Designing a minibinder against an SRPBCC family protein

A strand-borne phenylalanine is the landmark of this site on the target, a bacterial SRPBCC family protein. The site also takes in glycine-rich loops and a helical stretch full of valine and leucine.

Target sequence: MTTLERSIVIKGTAEEIDAITSDGDRLPEWYAGITNATSDDVFPEPGGKVEMKYKSAGITFDMSQTSLENEPAKGGKYKMEGMITGVYESILEPVDEGTRFTLKFDYEMPGGGVGKLVDKLVVERMNAKNLEESLENLKTLVEGK

The starting binder has 71 residues in three helices: SEEIVEKRMEQHQKDSFALYKKYGLDTGKPVSPETQKAFEKELKALVIDYLRFLIDYLGSEEAKRLLKALQ

Structure prediction before any mutation:
Amino acid sequence: MTTLERSIVIKGTAEEIDAITSDGDRLPEWYAGITNATSDDVFPEPGGKVEMKYKSAGITFDMSQTSLENEPAKGGKYKMEGMITGVYESILEPVDEGTRFTLKFDYEMPGGGVGKLVDKLVVERMNAKNLEESLENLKTLVEGK
Amino acid sequence: SEEIVEKRMEQHQKDSFALYKKYGLDTGKPVSPETQKAFEKELKALVIDYLRFLIDYLGSEEAKRLLKALQ
């Protein structure tokens, strides 16, 4: 189990940010590596699901996430399934300069002990970079209107 | 240089992810013990090659320790 956490301060309200981040169809607009996403009509409510395509290193994977918890404009938890299995947690916190948006990602690679070495060498770095890029993309999207 | 290291890392990412896909480990569903064993053998070979690159090109002490642990 590997845990990644990144935060960014965005000049916007929690409601403005939540309107984007809770819309599963909009994931390709800001989350790095997602090239296609289709939300069901329940997401972001618990049990709602987003089917997505994730591209990394020239290879496309099918991934999905299921909402576990949702508190509008405060945060949520989402179960990620596919090549990587894990849980995302989003947290929105009002601050003087806008909103601090935090993503936590707890995940595992399949493949036993050798899979853990691939994670240490490659996947953790990739996931950390994707988290950072996604937060910067979201900031640009919200602050650019 | 920095570009050579980055390209080698990207190639390793591509090769390892292709192995996950080849053996059906990209779905989150379990595979047979035989498939798991074949996958781990091939993945280990890729990891050893990448660790040797890191040792040869960067002198990485961490890569030396990991290579010793795999052998």

At the start, the binder's first helix sets Phe17 against target Phe61, Met83, Val123 and Met126, and the following loop hydrogen-bonds to the backbone of target Gly82 and Met83. The other two helices mainly cover target Val114 to Leu121. All structures and outcomes here come from computation, and none has been measured. Substitutions always refer to the binder, and the starting design is the current lead until a candidate beats it.

1. Note on F17L+E40F+L43Y: predicted binding goes down sharply. The candidate cannot be placed on the target with confidence, so its contacts are unknown. It gives up the Phe17 ring and adds bulk on helix 2, where Leu43 sat against target Val114 and Val118 and Glu40 only grazed the surface. Either a cavity or crowding could be responsible.

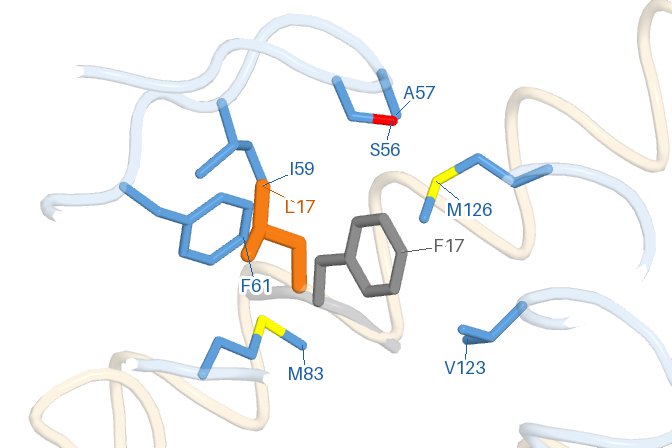
F17L laid onto the earlier design's pose, with the old side chain gray, the new one orange and target residues, including Phe61, Met83 and Val123, blue. Throughout, dashed lines are the polar contacts of just the one model drawn; a bond that most other predictions lack is treated as absent in the text.

2. Scored L25I. Predicted verdict: neutral. In the binder's loop, leucine only brushes target Met83 and Pro110, whereas isoleucine rests against Pro110. Binder Lys21 and Lys44 also reach target Ile59 and Val114, respectively. The added contacts bring no clear benefit, and the substitution is not kept.

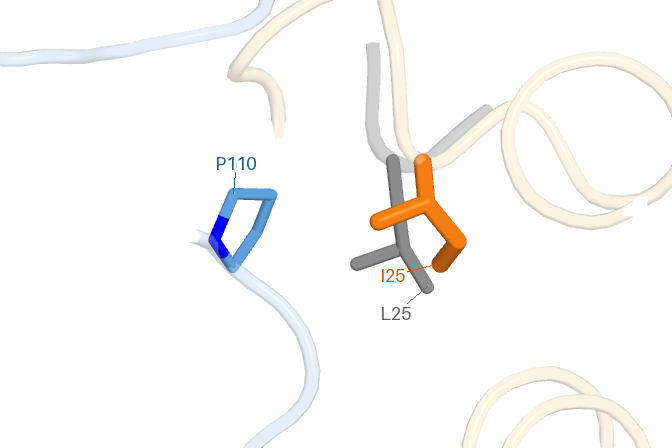
L25I beside target Pro110.

3. V47I is expected to leave binding as is. An extra methyl group takes this helix 2 residue from skimming target Val114, Val118 and Leu121 to leaning on Val118. There seems to be room for it but little reward, so valine stays.

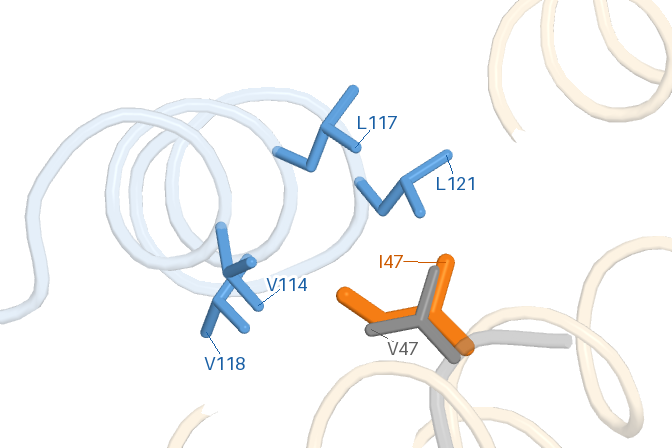
V47I with target Val114, Leu117, Val118 and Leu121.

4. The D26L substitution reduces predicted affinity for the target. In the current lead, loop residue Asp26 lies against target Phe61 and shares a backbone-to-backbone hydrogen bond with target Met83. With leucine, no reliable bound arrangement emerges. Leucine has the same backbone groups, so aspartate may matter by shaping the loop, as it often does in turns.

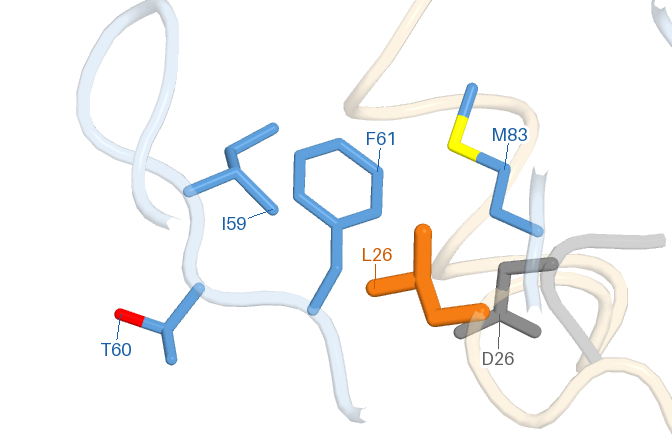
D26L with target Ile59, Thr60, Phe61 and Met83.

5. Incorporating Q13L is predicted to boost affinity. On helix 1, glutamine touched target Ala57 and Val122, while leucine touches Val122 and Met126. The likely benefit is that a nonpolar side chain replaces an amide against a greasy surface. Binder Lys21 also picks up target Ile59 and Phe61, and binder Lys44 picks up target Val114. This candidate becomes the current lead.

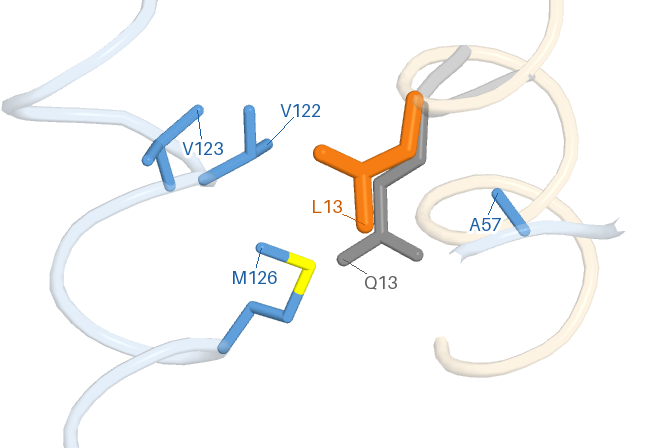
Q13L with target Ala57, Val122, Val123 and Met126.

6. Note on L13Y+F17R+Y20H: modelled binding falls far below that of the current lead. No trustworthy complex is obtained. All three helix 1 positions faced nonpolar target residues, with binder Tyr20 covering target Met83, Met109 and Pro110 and hydrogen-bonding to the Pro110 backbone. Burying arginine's charge in place of Phe17 is a plausible cost, though it cannot be separated from the other changes.

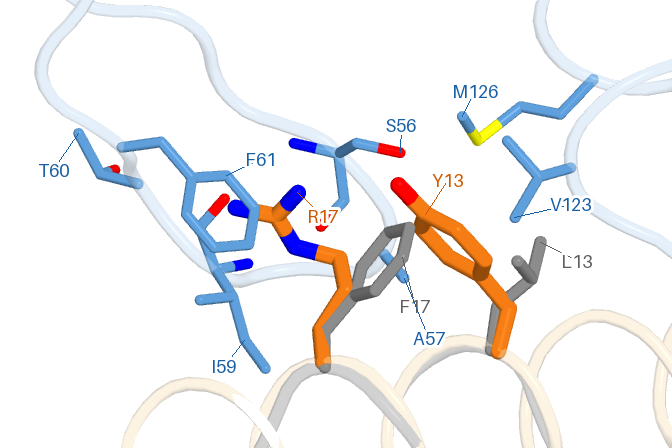
F17R and L13Y laid onto the earlier design's pose, near target Ile59, Phe61, Val123 and Met126.

7. Scored F17Y. Computed verdict: loss. Tyrosine keeps target Phe61 and Met83 and adds Ile59, but leaves Ala57, Val123 and Met126. Other helix 1 contacts shift too: Glu10 and Lys14 reach the target, while His12 loses target Val122 and Lys21 loses target Ile59 and its hydrogen bond to Thr60. The hydroxyl may sit awkwardly in this largely nonpolar pocket and nudge the helix.

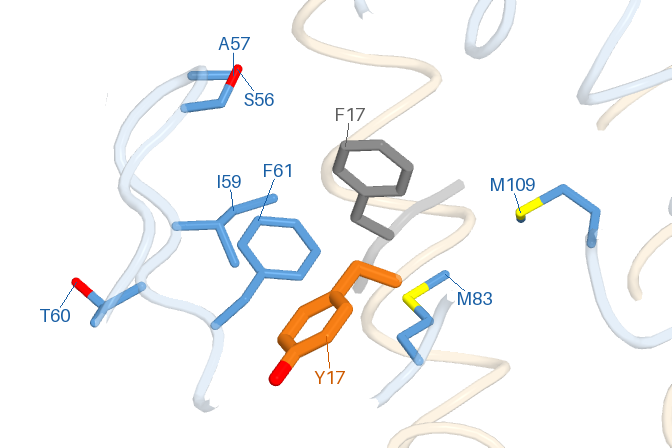
F17Y with target Ser56, Ile59, Phe61 and Met83.

8. H12F is expected to improve binding greatly. Histidine at this helix 1 position contacted only target Val122, whereas phenylalanine spans Leu121 and Val122. A larger, nonpolar ring probably covers these aliphatic side chains better than a polar imidazole does. Elsewhere, binder Leu13 gains target Ala57 and binder Val47 loses target Leu117. The current lead now carries H12F+Q13L.

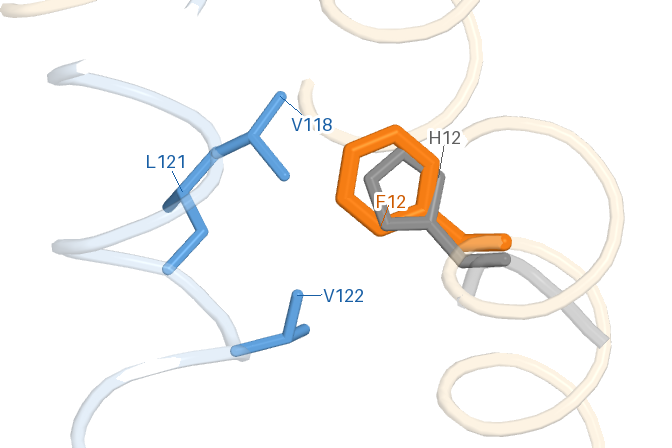
H12F with target Val118, Leu121 and Val122.

9. The E10Q substitution is neutral with respect to predicted affinity. Neither glutamate nor glutamine at this helix 1 position holds a lasting contact with the target in this comparison, which may be why removing the charge matters so little. Glu10 stays.

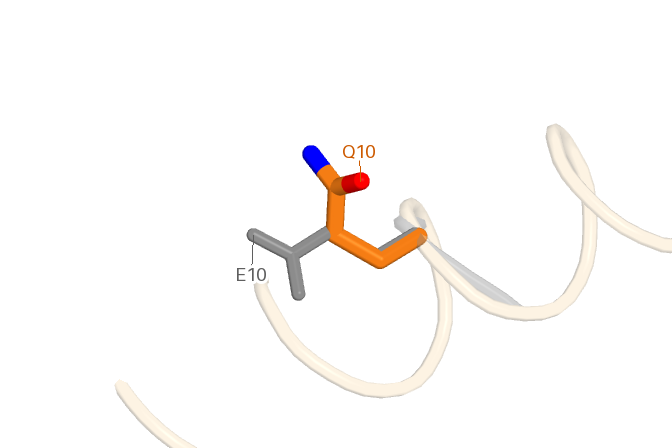
E10Q, with no target residue close enough to draw.

10. Incorporating M9A+K14H+L25M raises computed affinity. On helix 1, Lys14 hardly reached target Ala57 and Ile59, but His14 hydrogen-bonds to the Ala57 backbone and lies against Ile59. Binder Glu10 now touches Ala57 as well. Ala9 gives up most of methionine's contact with target Val122, and binder position 25 remains peripheral. His14 is the likeliest contributor, although no candidate isolates it. All three substitutions join the current lead.

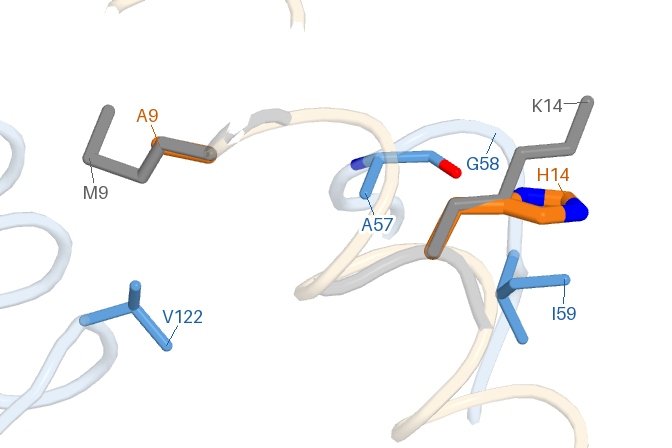
K14H and M9A with target Ala57, Gly58, Ile59 and Val122.

11. Note on L13M+F17W+L43M: predicted binding goes down. Binder Trp17 keeps every partner phenylalanine had, adds target Val118 and hydrogen-bonds to target Ser56. However, Met13 loses target Ala57 and Met126, and binder Asp26, Lys44 and Tyr50 each shed some packing. Met43 keeps leucine's partners. The bulky indole may unsettle its neighbours, or the flexible methionines may fit less snugly than leucine.

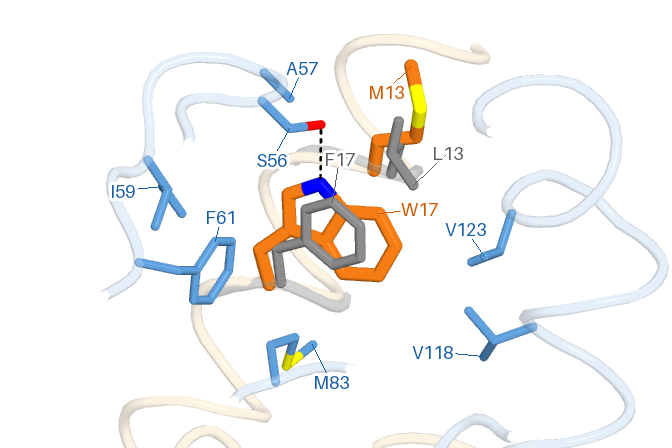
F17W and L13M with target Ser56, Phe61, Met83 and Val118.

12. Scored L58A. Predicted verdict: neutral. This helix 2 position has no persistent contact with the target as either leucine or alanine. Binder Glu10 slips off target Ala57 at no evident cost, and the current lead is unchanged.

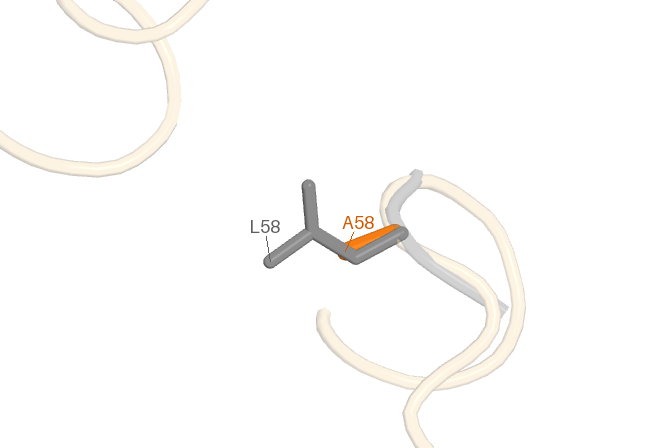
L58A, with no target residue near enough to show.

13. F17T+Y50F+L70V is expected to weaken binding. Binder Phe50 still covers target Leu121 and Val122, and Val70 on helix 3 still meets target Leu117. Thr17, by contrast, holds only target Ile59 and Phe61, losing Ser56, Met83, Val123 and Met126. Binder Lys21 and Asp26 also come away from Phe61. An underfilled pocket is the simplest inference, though three residues change together.

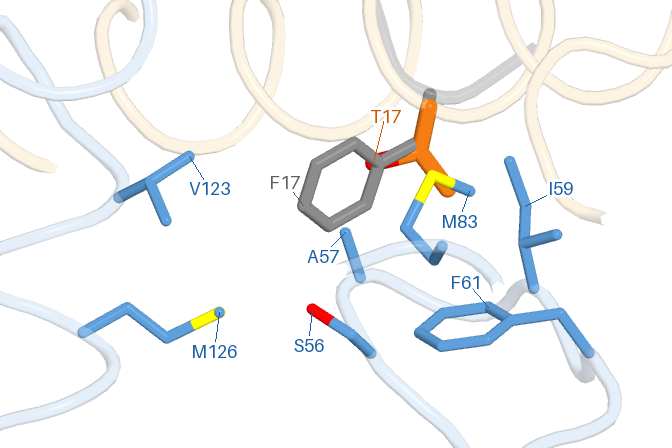
F17T with target Ile59, Phe61, Met83, Val123 and Met126.

14. The S16W+Y20F+L70W substitutions greatly reduce modelled affinity for the target. Without a hydroxyl, binder Phe20 loses the hydrogen bond to target Pro110, and it also leaves Met109. Trp16, replacing a serine that scarcely met the target, presses on target Met109, Val118 and Val123, while binder Phe17 loses Val123 and Phe12 loses target Leu121. Trp70 adds target Val114. Crowding and the missing hydrogen bond could both contribute.

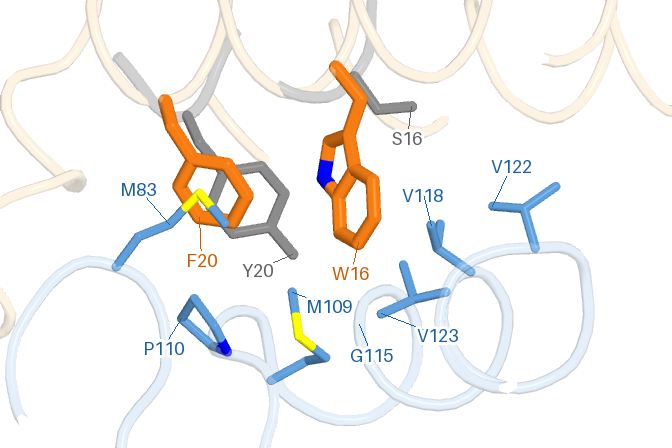
Y20F and S16W with target Met83, Met109, Pro110, Val118 and Val123.

15. Incorporating K21G is not expected to alter affinity appreciably. Lysine on helix 1 lay across target Ile59 and Phe61 and hydrogen-bonded to the Thr60 backbone, and glycine keeps none of this. The contacts do not explain why the change is tolerated. The current lead retains Lys21.

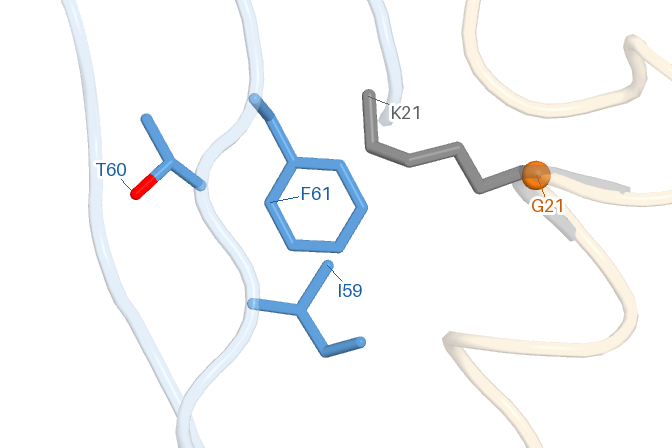
K21G with target Ile59, Thr60 and Phe61.

16. Note on F17Y+T27V+L70V: predicted binding stays about put. Binder Tyr17 keeps all of phenylalanine's partners except target Met126. Val27, like threonine, only skirts target Gly82, and Val70 keeps target Leu117. F17Y alone was a loss in candidate 7, but here it retains target Val123. The substitutions adopted since, or its two companions, may help accommodate it. This candidate is not carried forward.

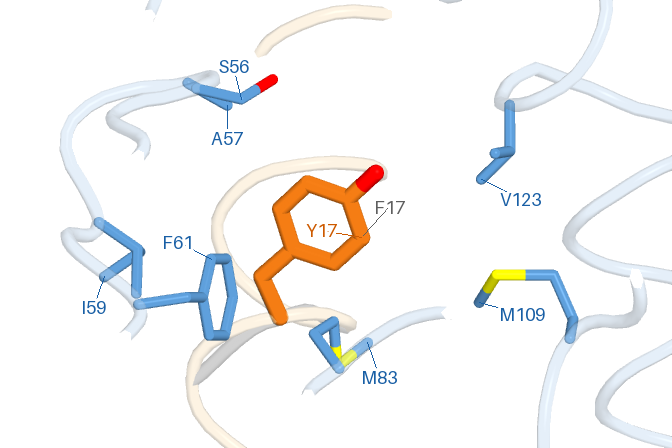
F17Y with target Ser56, Ile59, Phe61, Met83 and Val123.

The best design overall is candidate 10, carrying M9A+H12F+Q13L+K14H+L25M. It is predicted to bind far better than the start, and its interface is modelled with confidence.

Final sequence: SEEIVEKRAEQFLHDSFALYKKYGMDTGKPVSPETQKAFEKELKALVIDYLRFLIDYLGSEEAKRLLKALQ

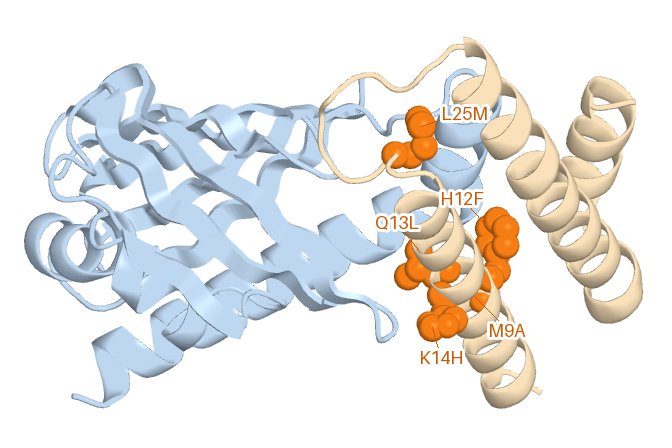
The whole final complex, with the target pale blue, the binder pale orange and side chains that differ from the start as orange spheres.

For this target, the predictions favor a hydrophobic face on binder helix 1. The clearest evidence is for phenylalanine at 12, over target Leu121 and Val122, and leucine at 13, against target Val122 and Met126. Phenylalanine is the safest choice at 17, beside target Phe61 and Met83. Tyrosine is tolerated there in only one setting, and candidates with leucine, threonine, arginine or tryptophan all fare worse, though each carries other changes.

Around that core, the favored design hydrogen-bonds to the target's backbone through the His14 and Tyr20 side chains, neither tested alone, and through the main chain of Asp26 and Gly28. Binder Leu43, Tyr50, Leu51, Leu66 and Leu70 cover the target's helical stretch, and Glu62 forms a salt bridge with target Lys120, but their individual worth is not established. Binder positions 10, 21, 25, 47 and 58 tolerate the single substitutions tried. The predictions argue against leucine at 26 and, less directly, against charge or a large size change at 17, or a bulky residue at 16 combined with loss of the Tyr20 hydroxyl.